# A nanobody at the helices and loops of Mini-ribonuclease 3

A tyrosine stands in a loop of bacterial Mini-ribonuclease 3, just after a glycine and a proline, offering both an aromatic face and a hydroxyl group. The helices that complete the site mix hydrophobic side chains with charged ones. The binder considered here is a nanobody, and all its structures and binding outcomes are computed rather than measured.

Target sequence: MEKEVDVALMSPLSLAYLGDALLEIYVRERVVMSGPYRIDVLHKKAVAYVNAYTQGQFYNRIEDRLTEEEVDVLKRGRNQKKKIPRNADMNAYRKSTGVEALFGYLYLMKREERLKELLSDFFRMVEGS

Starting nanobody: QVQLVESGGGLVRTGGSLRLSCAASGSISYGDLRKWYRQAPGLQREWIATILGKNIAHYASSVEGRFTGSRENEETVYLYLNNLEPEDTAVYYCEVYEFFDKKSYWGQGTQVTVSS

Computed backbone of the complex, before any changes:
Amino acid sequence: MEKEVDVALMSPLSLAYLGDALLEIYVRERVVMSGPYRIDVLHKKAVAYVNAYTQGQFYNRIEDRLTEEEVDVLKRGRNQKKKIPRNADMNAYRKSTGVEALFGYLYLMKREERLKELLSDFFRMVEGS
Amino acid sequence: QVQLVESGGGLVRTGGSLRLSCAASGSISYGDLRKWYRQAPGLQREWIATILGKNIAHYASSVEGRFTGSRENEETVYLYLNNLEPEDTAVYYCEVYEFFDKKSYWGQGTQVTVSS
Repeated sequence: MEKEVDVALMSPLSLAYLGDALLEIYVRERVVMSGPYRIDVLHKKAVAYVNAYTQGQFYNRIEDRLTEEEVDVLKRGRNQKKKIPRNADMNAYRKSTGVEALFGYLYLMKREERLKELLSDFFRMVEGS
Repeated sequence: QVQLVESGGGLVRTGGSLRLSCAASGSISYGDLRKWYRQAPGLQREWIATILGKNIAHYASSVEGRFTGSRENEETVYLYLNNLEPEDTAVYYCEVYEFFDKKSYWGQGTQVTVSS
């Protein structure tokens, strides 16, 4: 008997691992398509999106607009114990893990329209502020 | 599924200014990228600006400091052309890049002519 993968039972760190790559590729596409820049400039622009502080701000922006299911994933990712870099803002780092876990979750659940909505809102936050 | 109309082109003297508009209709979202290009006679189309936020844009080095992009809303973006020179003479185009569907839509262009 074939069993479906239950994404809700996956480790939040595994979901965040996937979501980190997902966010990275969408951000890289965003900056590549924004202009014909040299690679060092593209990297600098991408870092403005993909950093713990910015993703932590996104956590705060969306937390009260998520479904109960989505909030559960977000908080489980945030609550993971990870070794963080010296001098890193622990709260921002943990929140960024929550955001990454949510993106990985939505990706594996094949919720493409929801994922696009949240990515567009993420771009708006970074590019509008 | 997206229609674009550029406007605001015309004839101006060296040192003059113009404001170009690009109005988009159809399925437009913030996730889509709004860009300006120009094409002078006999040359390839040149990227000149990408409009992000209300007063946030990226520019080609050839126009940085003279041109300013802005966004009025999700549908309409502007390009302010200042200190125009004869080499700025071109047809100016706007593009919508549908980010998630990876499709581009273009307007018909608006002519800018800079006389000495």

Residues are numbered sequentially along each chain, without an antibody scheme. In the starting model, the nanobody's framework Trp47 lies against that target loop, Gly35 to Tyr37. CDR1 reaches target Arg30 and Phe123, CDR2 meets Ser34, Lys45 and Glu127, and CDR3 covers the helical surface around Tyr26 and Glu29. Each trial modifies the incumbent, the best design so far.

## 1. Positions 31, 33 and 50

With leucine in place of Gly31 and aspartate in place of Leu33 in CDR1, plus serine in place of Thr50 in CDR2, the design ranks lower. Leu31 reaches target Ser120 and Phe123, but the glycine's backbone hydrogen bond to target Arg30 is lost. Asp33 only grazes target Arg30 and Met33, where leucine packed, while Ser50 keeps the hydrogen bond to the backbone of target Ser34. Binder Tyr30 also loses target Phe123 and Glu127. A disturbed CDR1 is a plausible cause, though no single substitution can be blamed.

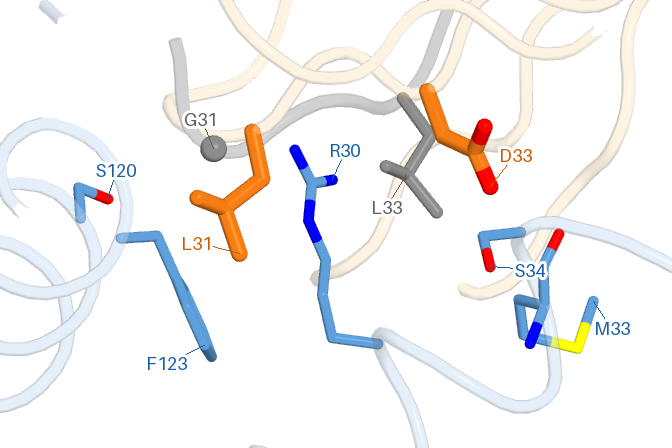
Leucine in place of Gly31 and aspartate in place of Leu33 near target Arg30, Met33 and Phe123, with old side chains gray, new ones orange and target residues blue. Here and below, any dashes link polar atoms that lie close in one sampled model; some don't hold up in repeat predictions, and the text doesn't count them.

## 2. Position 53

Lysine in place of Gly53 in CDR2 makes predicted affinity fall sharply. The glycine just brushes target Glu127, whereas the lysine rests on target Gly128. These contacts do not explain the loss, although the loop may need glycine's small size or backbone freedom.

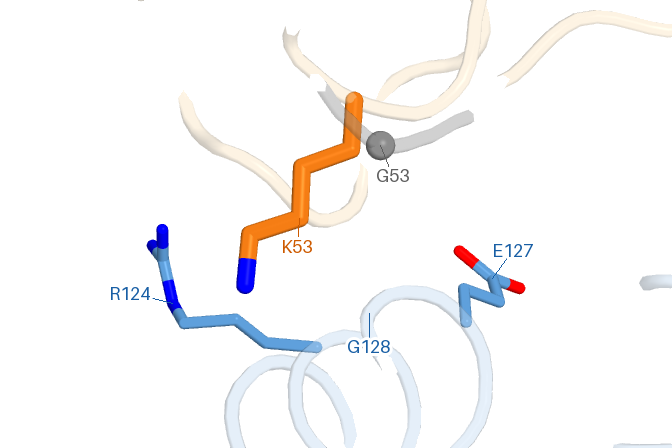
Lysine in place of Gly53, beside target Arg124, Glu127 and Gly128.

## 3. Position 97

Glutamate in place of Tyr97 in CDR3 comes out behind in the prediction. The tyrosine hydrogen-bonds to target Glu29 and lies against Met33, of which glutamate retains only a faint touch on Met33. New packing by binder Ile56, Phe99 and Lys102 does not compensate. Losing the ring and bringing a negative charge near target Glu29 probably both cost something.

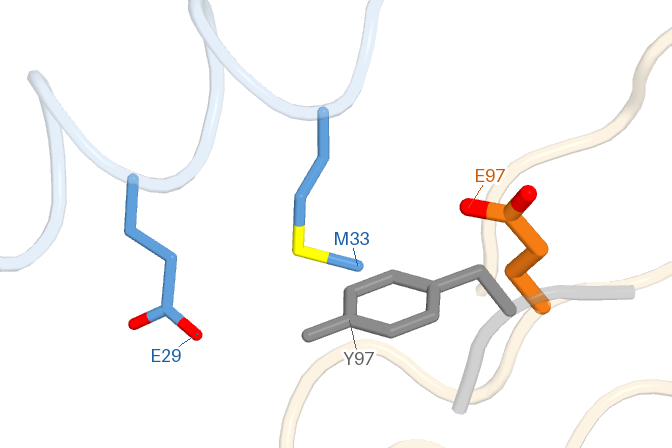
Glutamate in place of Tyr97, with target Glu29 and Met33.

## 4. Positions 56, 59 and 100

This trial combines leucine in place of Ile56, phenylalanine in place of Tyr59 and leucine in place of Phe100, and the modelled interface deteriorates. In CDR2, Leu56 settles against target Glu127 and position 59 loses a marginal contact with target Tyr37. In CDR3, Phe100 spans target Tyr26, Lys116 and Leu119, but leucine reaches only Lys116. That reduced coverage is the likeliest cause, though it is not tested alone.

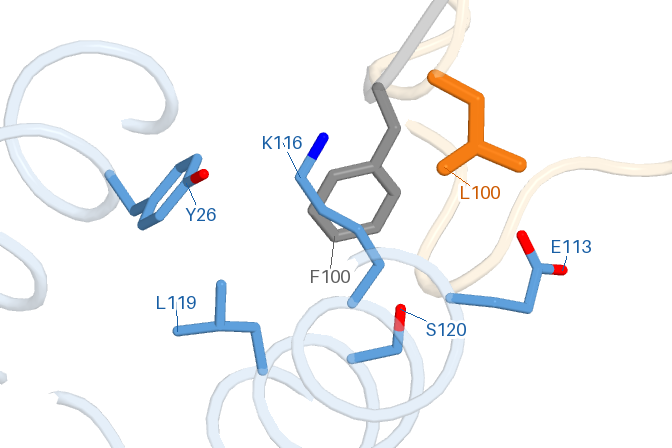
Leucine in place of Phe100, among target Tyr26, Lys116 and Leu119.

## 5. Positions 30, 101 and 102

A variant with lysine in place of Tyr30, serine in place of Asp101 and glycine in place of Lys102 ranks far lower. In the incumbent, Tyr30 lies across target Phe123, Arg124 and Glu127, Asp101 skims target Lys116, and Lys102 forms a salt bridge with target Glu29. The variant cannot be placed reliably, perhaps because CDR1 and CDR3 lose support together.

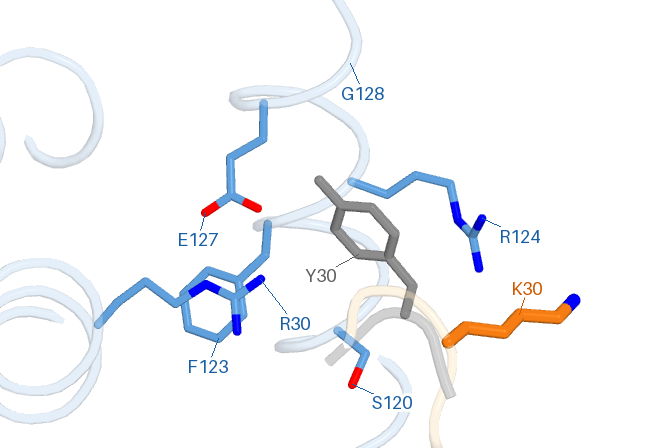
Lysine in place of Tyr30 near target Phe123, Arg124 and Glu127, with the variant laid onto the earlier design's pose.

## 6. Positions 30, 33 and 100

With arginine in place of Tyr30, glutamine in place of Leu33 and valine in place of Phe100, predicted affinity is much lower. The nanobody adopts a different pose, in which Arg30 hydrogen-bonds to the backbone of target Arg86, Gln33 meets target Asn51, Tyr53 and Thr54, and Val100 grazes target Asn91. Removing so much nonpolar surface may leave too little to favor the original site.

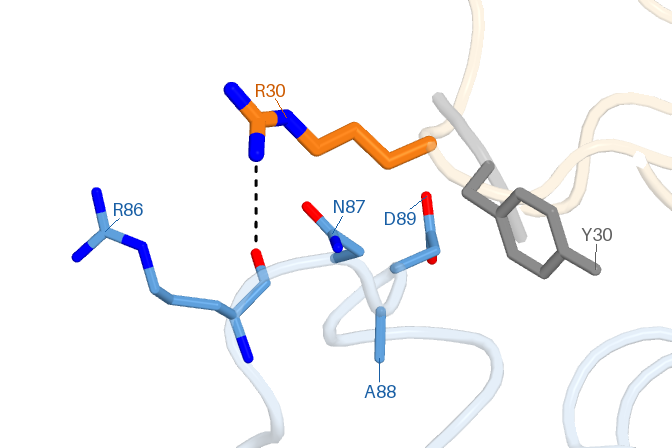
Arginine in place of Tyr30 near target Arg86 to Asp89, with the old binder laid onto the new pose.

## 7. Position 58

Aspartate in place of His58 in CDR2 comes out ahead in the prediction. Histidine rests on target Tyr37 and hydrogen-bonds to Lys45. Aspartate keeps the packing, adds a hydrogen bond to Tyr37 and forms a salt bridge with Lys45. A carboxylate suits this pairing of a hydroxyl donor and a cation, which apparently outweighs the lost contact between binder Trp47 and target Gly35. This variant becomes the incumbent.

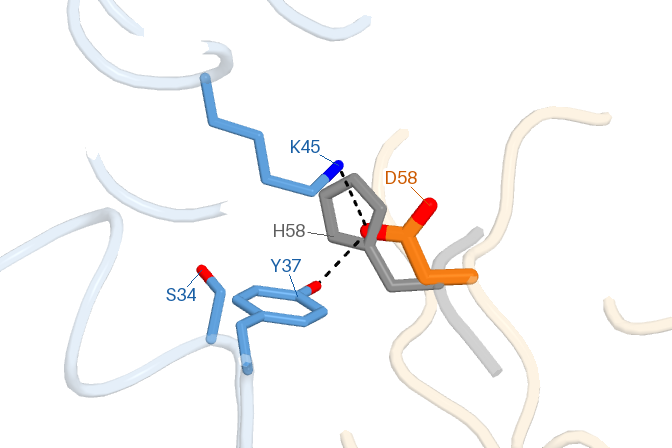
Aspartate in place of His58, with target Ser34, Tyr37 and Lys45.

## 8. Position 102

With arginine in place of Lys102 in CDR3, predicted affinity rises. Either residue forms a salt bridge with target Glu29, so the contacts alone do not separate them. Arginine's planar guanidinium group may meet the carboxylate with better geometry. Arg102 is carried forward with Asp58.

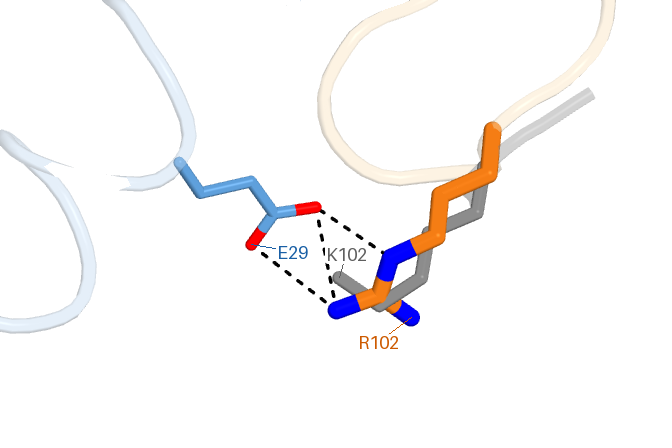
Arginine in place of Lys102, with target Glu29.

## 9. Position 29

Threonine in place of Ser29 in CDR1 leaves predicted affinity essentially unchanged. Neither side chain holds a lasting contact with the target, and new packing of binder Leu33 on target Ser34 brings no evident benefit. The incumbent keeps its serine.

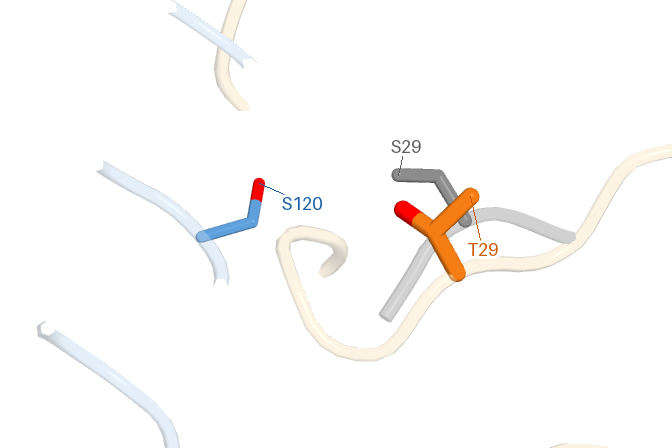
Threonine in place of Ser29, with target Ser120.

## 10. Position 100

Aspartate in place of Phe100 ranks lower. It gains a salt bridge with target Lys116 but gives up the ring's packing on target Tyr26, Lys116 and Leu119. Binder Tyr30 leaves target Arg124 for Lys116 and Leu119, and binder Phe99 loses target Phe123. Covering this patch with nonpolar surface seems to be worth more than pairing with its charge.

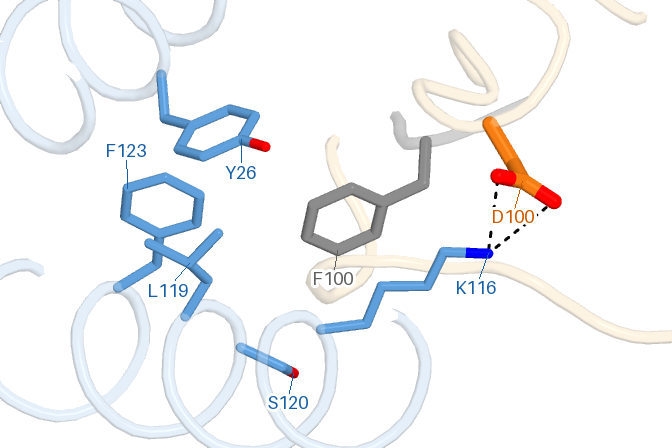
Aspartate in place of Phe100, near target Tyr26, Lys116, Leu119 and Phe123.

## 11. Positions 30, 52 and 56

Threonine in place of Tyr30, tyrosine in place of Leu52 and asparagine in place of Ile56 enter together, and the modelled interface improves. Position 30 trades packing on target Phe123 and Arg124 for a hydrogen bond to Ser120. Tyr52 keeps leucine's contact with target Glu127 and extends to Ser34. Position 56 exchanges packing on target Gly128 for a hydrogen bond to the backbone of Glu127.

Polar groups may suit this end of the target helix, and the larger ring may help span the gap between helices, but the credit cannot be divided. All three substitutions join the incumbent.

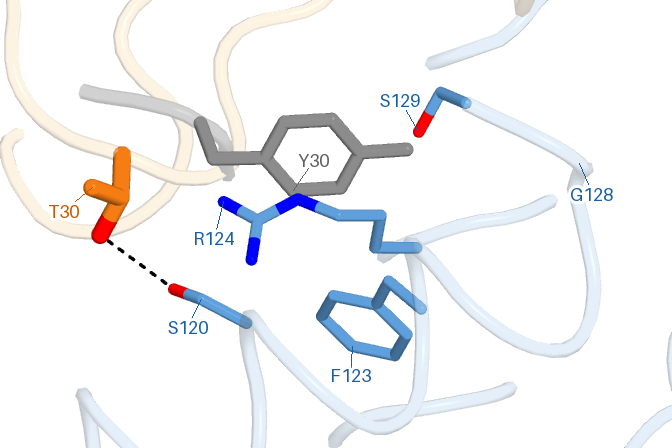
Threonine in place of Tyr30, near target Ser120, Phe123 and Arg124.

## 12. Position 99

With asparagine in place of Phe99 in CDR3, predicted affinity falls. The phenyl ring lies against target Glu29, Arg30 and Phe123, whereas asparagine offers a hydrogen bond to Arg30. Even with binder Tyr97 bonding to target Glu29 again, the small amide appears to be a poor exchange for a broad aromatic face.

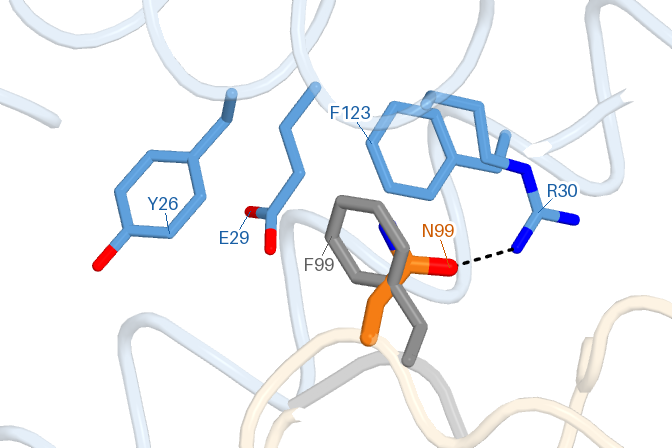
Asparagine in place of Phe99, among target Tyr26, Glu29, Arg30 and Phe123.

## 13. Position 102

Glycine in place of Arg102 comes out far behind in the prediction. The salt bridge to target Glu29 disappears, and binder Phe99 loses target Arg30. Hydrogen bonds gained by binder Ser29 and Tyr97 do not make up the difference. The charge pair appears important, although glycine may also loosen CDR3.

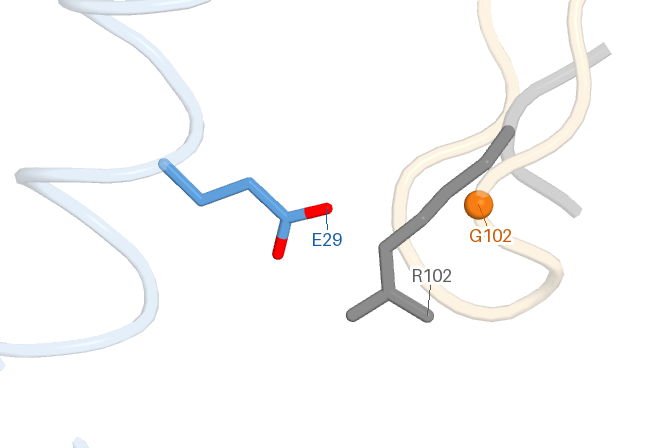
Glycine in place of Arg102, with target Glu29.

## 14. Position 99

Isoleucine in place of Phe99 ranks far lower. It still meets target Arg30 and Phe123 but no longer Glu29, which gains a hydrogen bond from binder Tyr97. So modest a change in contacts does not account for the size of the drop. Hydrophobicity alone seems insufficient, and a β-branched side chain may fit poorly where a flat ring sits.

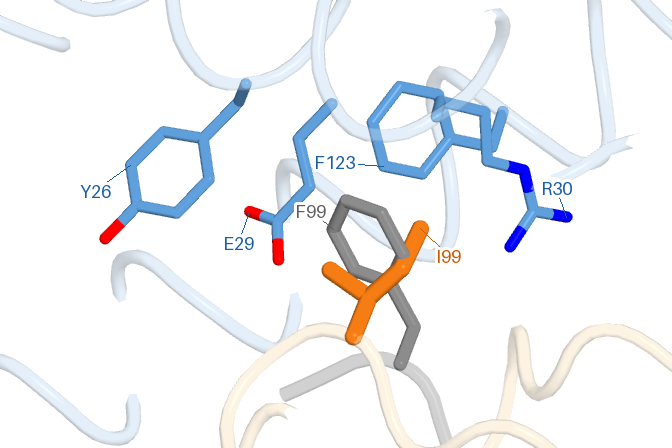
Isoleucine in place of Phe99, among target Tyr26, Glu29, Arg30 and Phe123.

## 15. Position 50

Valine in place of Thr50 ranks about level with the incumbent. Similar in shape to threonine, valine stays against target Ser34 but lacks the hydroxyl that bonds to its backbone. Binder Trp47 now bonds to that backbone, while binder Tyr52 loses touch with Ser34. The changes may simply cancel, and Thr50 is retained.

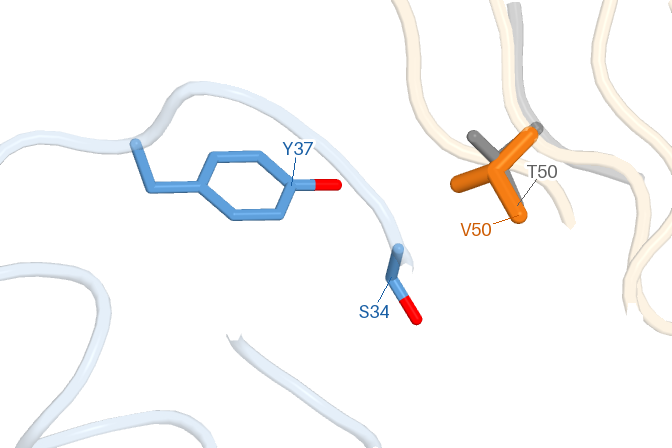
Valine in place of Thr50, with target Ser34 and Tyr37.

## 16. Positions 50, 58 and 99

With leucine in place of Thr50, tyrosine in place of Asp58 and tyrosine in place of Phe99, predicted affinity falls steeply. No dependable pose emerges, so the new contacts are unknown. The substitutions remove the hydroxyl that bonds to target Ser34 and the charge that pairs with target Lys45. Each also adds bulk at a contact position, which could cause crowding.

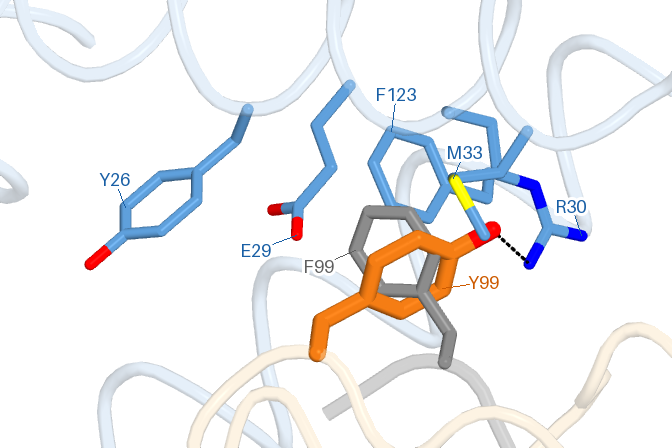
Tyrosine in place of Phe99, near target Tyr26, Glu29, Arg30 and Phe123.

## 17. Positions 52, 53 and 100

This trial puts tryptophan in place of Tyr52, lysine in place of Gly53 and asparagine in place of Phe100, and the modelled interface deteriorates greatly. Trp52 preserves contact with target Ser34 and Glu127. Lys53 again rests on target Gly128, and binder Asn56 loses its bond to the target backbone. Asn100 replaces the ring's packing with a backbone hydrogen bond to target Lys116. Trials 2 and 10 cast suspicion on positions 53 and 100, leaving tryptophan's own effect unknown.

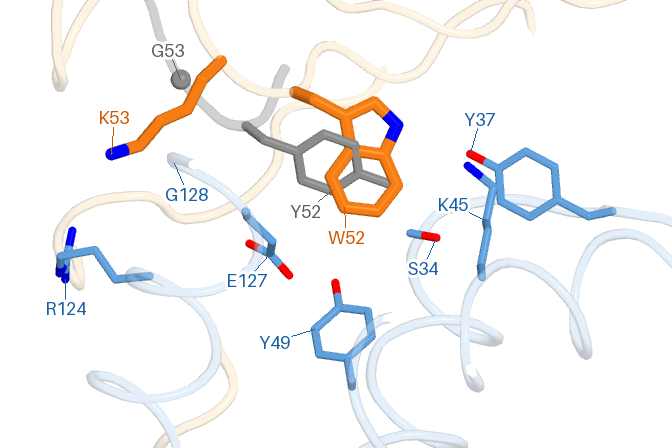
Tryptophan in place of Tyr52 and lysine in place of Gly53, near target Ser34, Glu127 and Gly128.

## 18. Positions 33, 99 and 100

A design with aspartate in place of Leu33, glutamate in place of Phe99 and glutamine in place of Phe100 comes out far behind in the prediction. The original side chains together cover target Tyr26, Arg30, Met33, Leu119 and Phe123, while the polar variant finds no convincing placement. Loss of that hydrophobic cover is a likely reason, possibly compounded by repulsion from target Glu29.

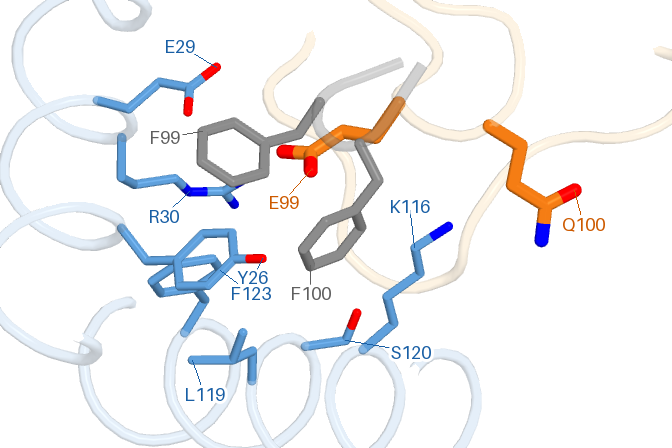
Glutamate in place of Phe99 and glutamine in place of Phe100 near target Tyr26, Glu29, Leu119 and Phe123, with the variant laid onto the earlier design's pose.

## The resulting design

The best design is the incumbent from trial 11, carrying Thr30, Tyr52, Asn56, Asp58 and Arg102. It ranks far higher than the starting nanobody, and its interface is predicted with confidence.

Final nanobody: QVQLVESGGGLVRTGGSLRLSCAASGSISTGDLRKWYRQAPGLQREWIATIYGKNNADYASSVEGRFTGSRENEETVYLYLNNLEPEDTAVYYCEVYEFFDRKSYWGQGTQVTVSS

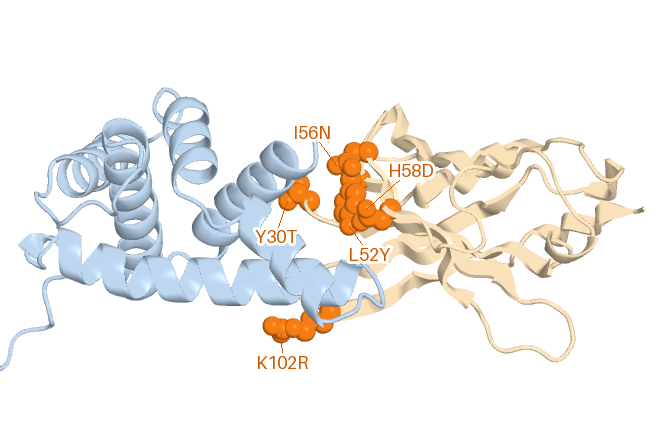
The whole final complex, with the target pale blue, the binder pale orange and side chains that differ from the start as orange spheres.

## What this target asks of a binder

The predictions favor aromatic packing on the helices, supported by complementary charges. Binder Phe99 covers target Glu29, Arg30 and Phe123, and binder Phe100 covers target Tyr26, Lys116 and Leu119. Binder Leu33 and Tyr97 add packing on target Met33. The preferred charges are aspartate at position 58, facing target Tyr37 and Lys45, and arginine at 102, facing target Glu29.

Near the target's last helix, binder Thr30, Tyr52 and Asn56 are favored as a set, supplying hydrogen bonds and a bridging ring. Position 29 tolerates threonine and position 50 valine, with no predicted gain.

The predictions argue against lysine at 53, glutamate at 97, glycine at 102, asparagine or isoleucine at 99, and aspartate at 100. Glycine is also the safer choice at 31, where its backbone bonds to target Arg30, though it is varied only in combination. In these models, a new polar contact helps at 58, where packing on the target tyrosine survives, but does not repay the loss of either CDR3 phenylalanine.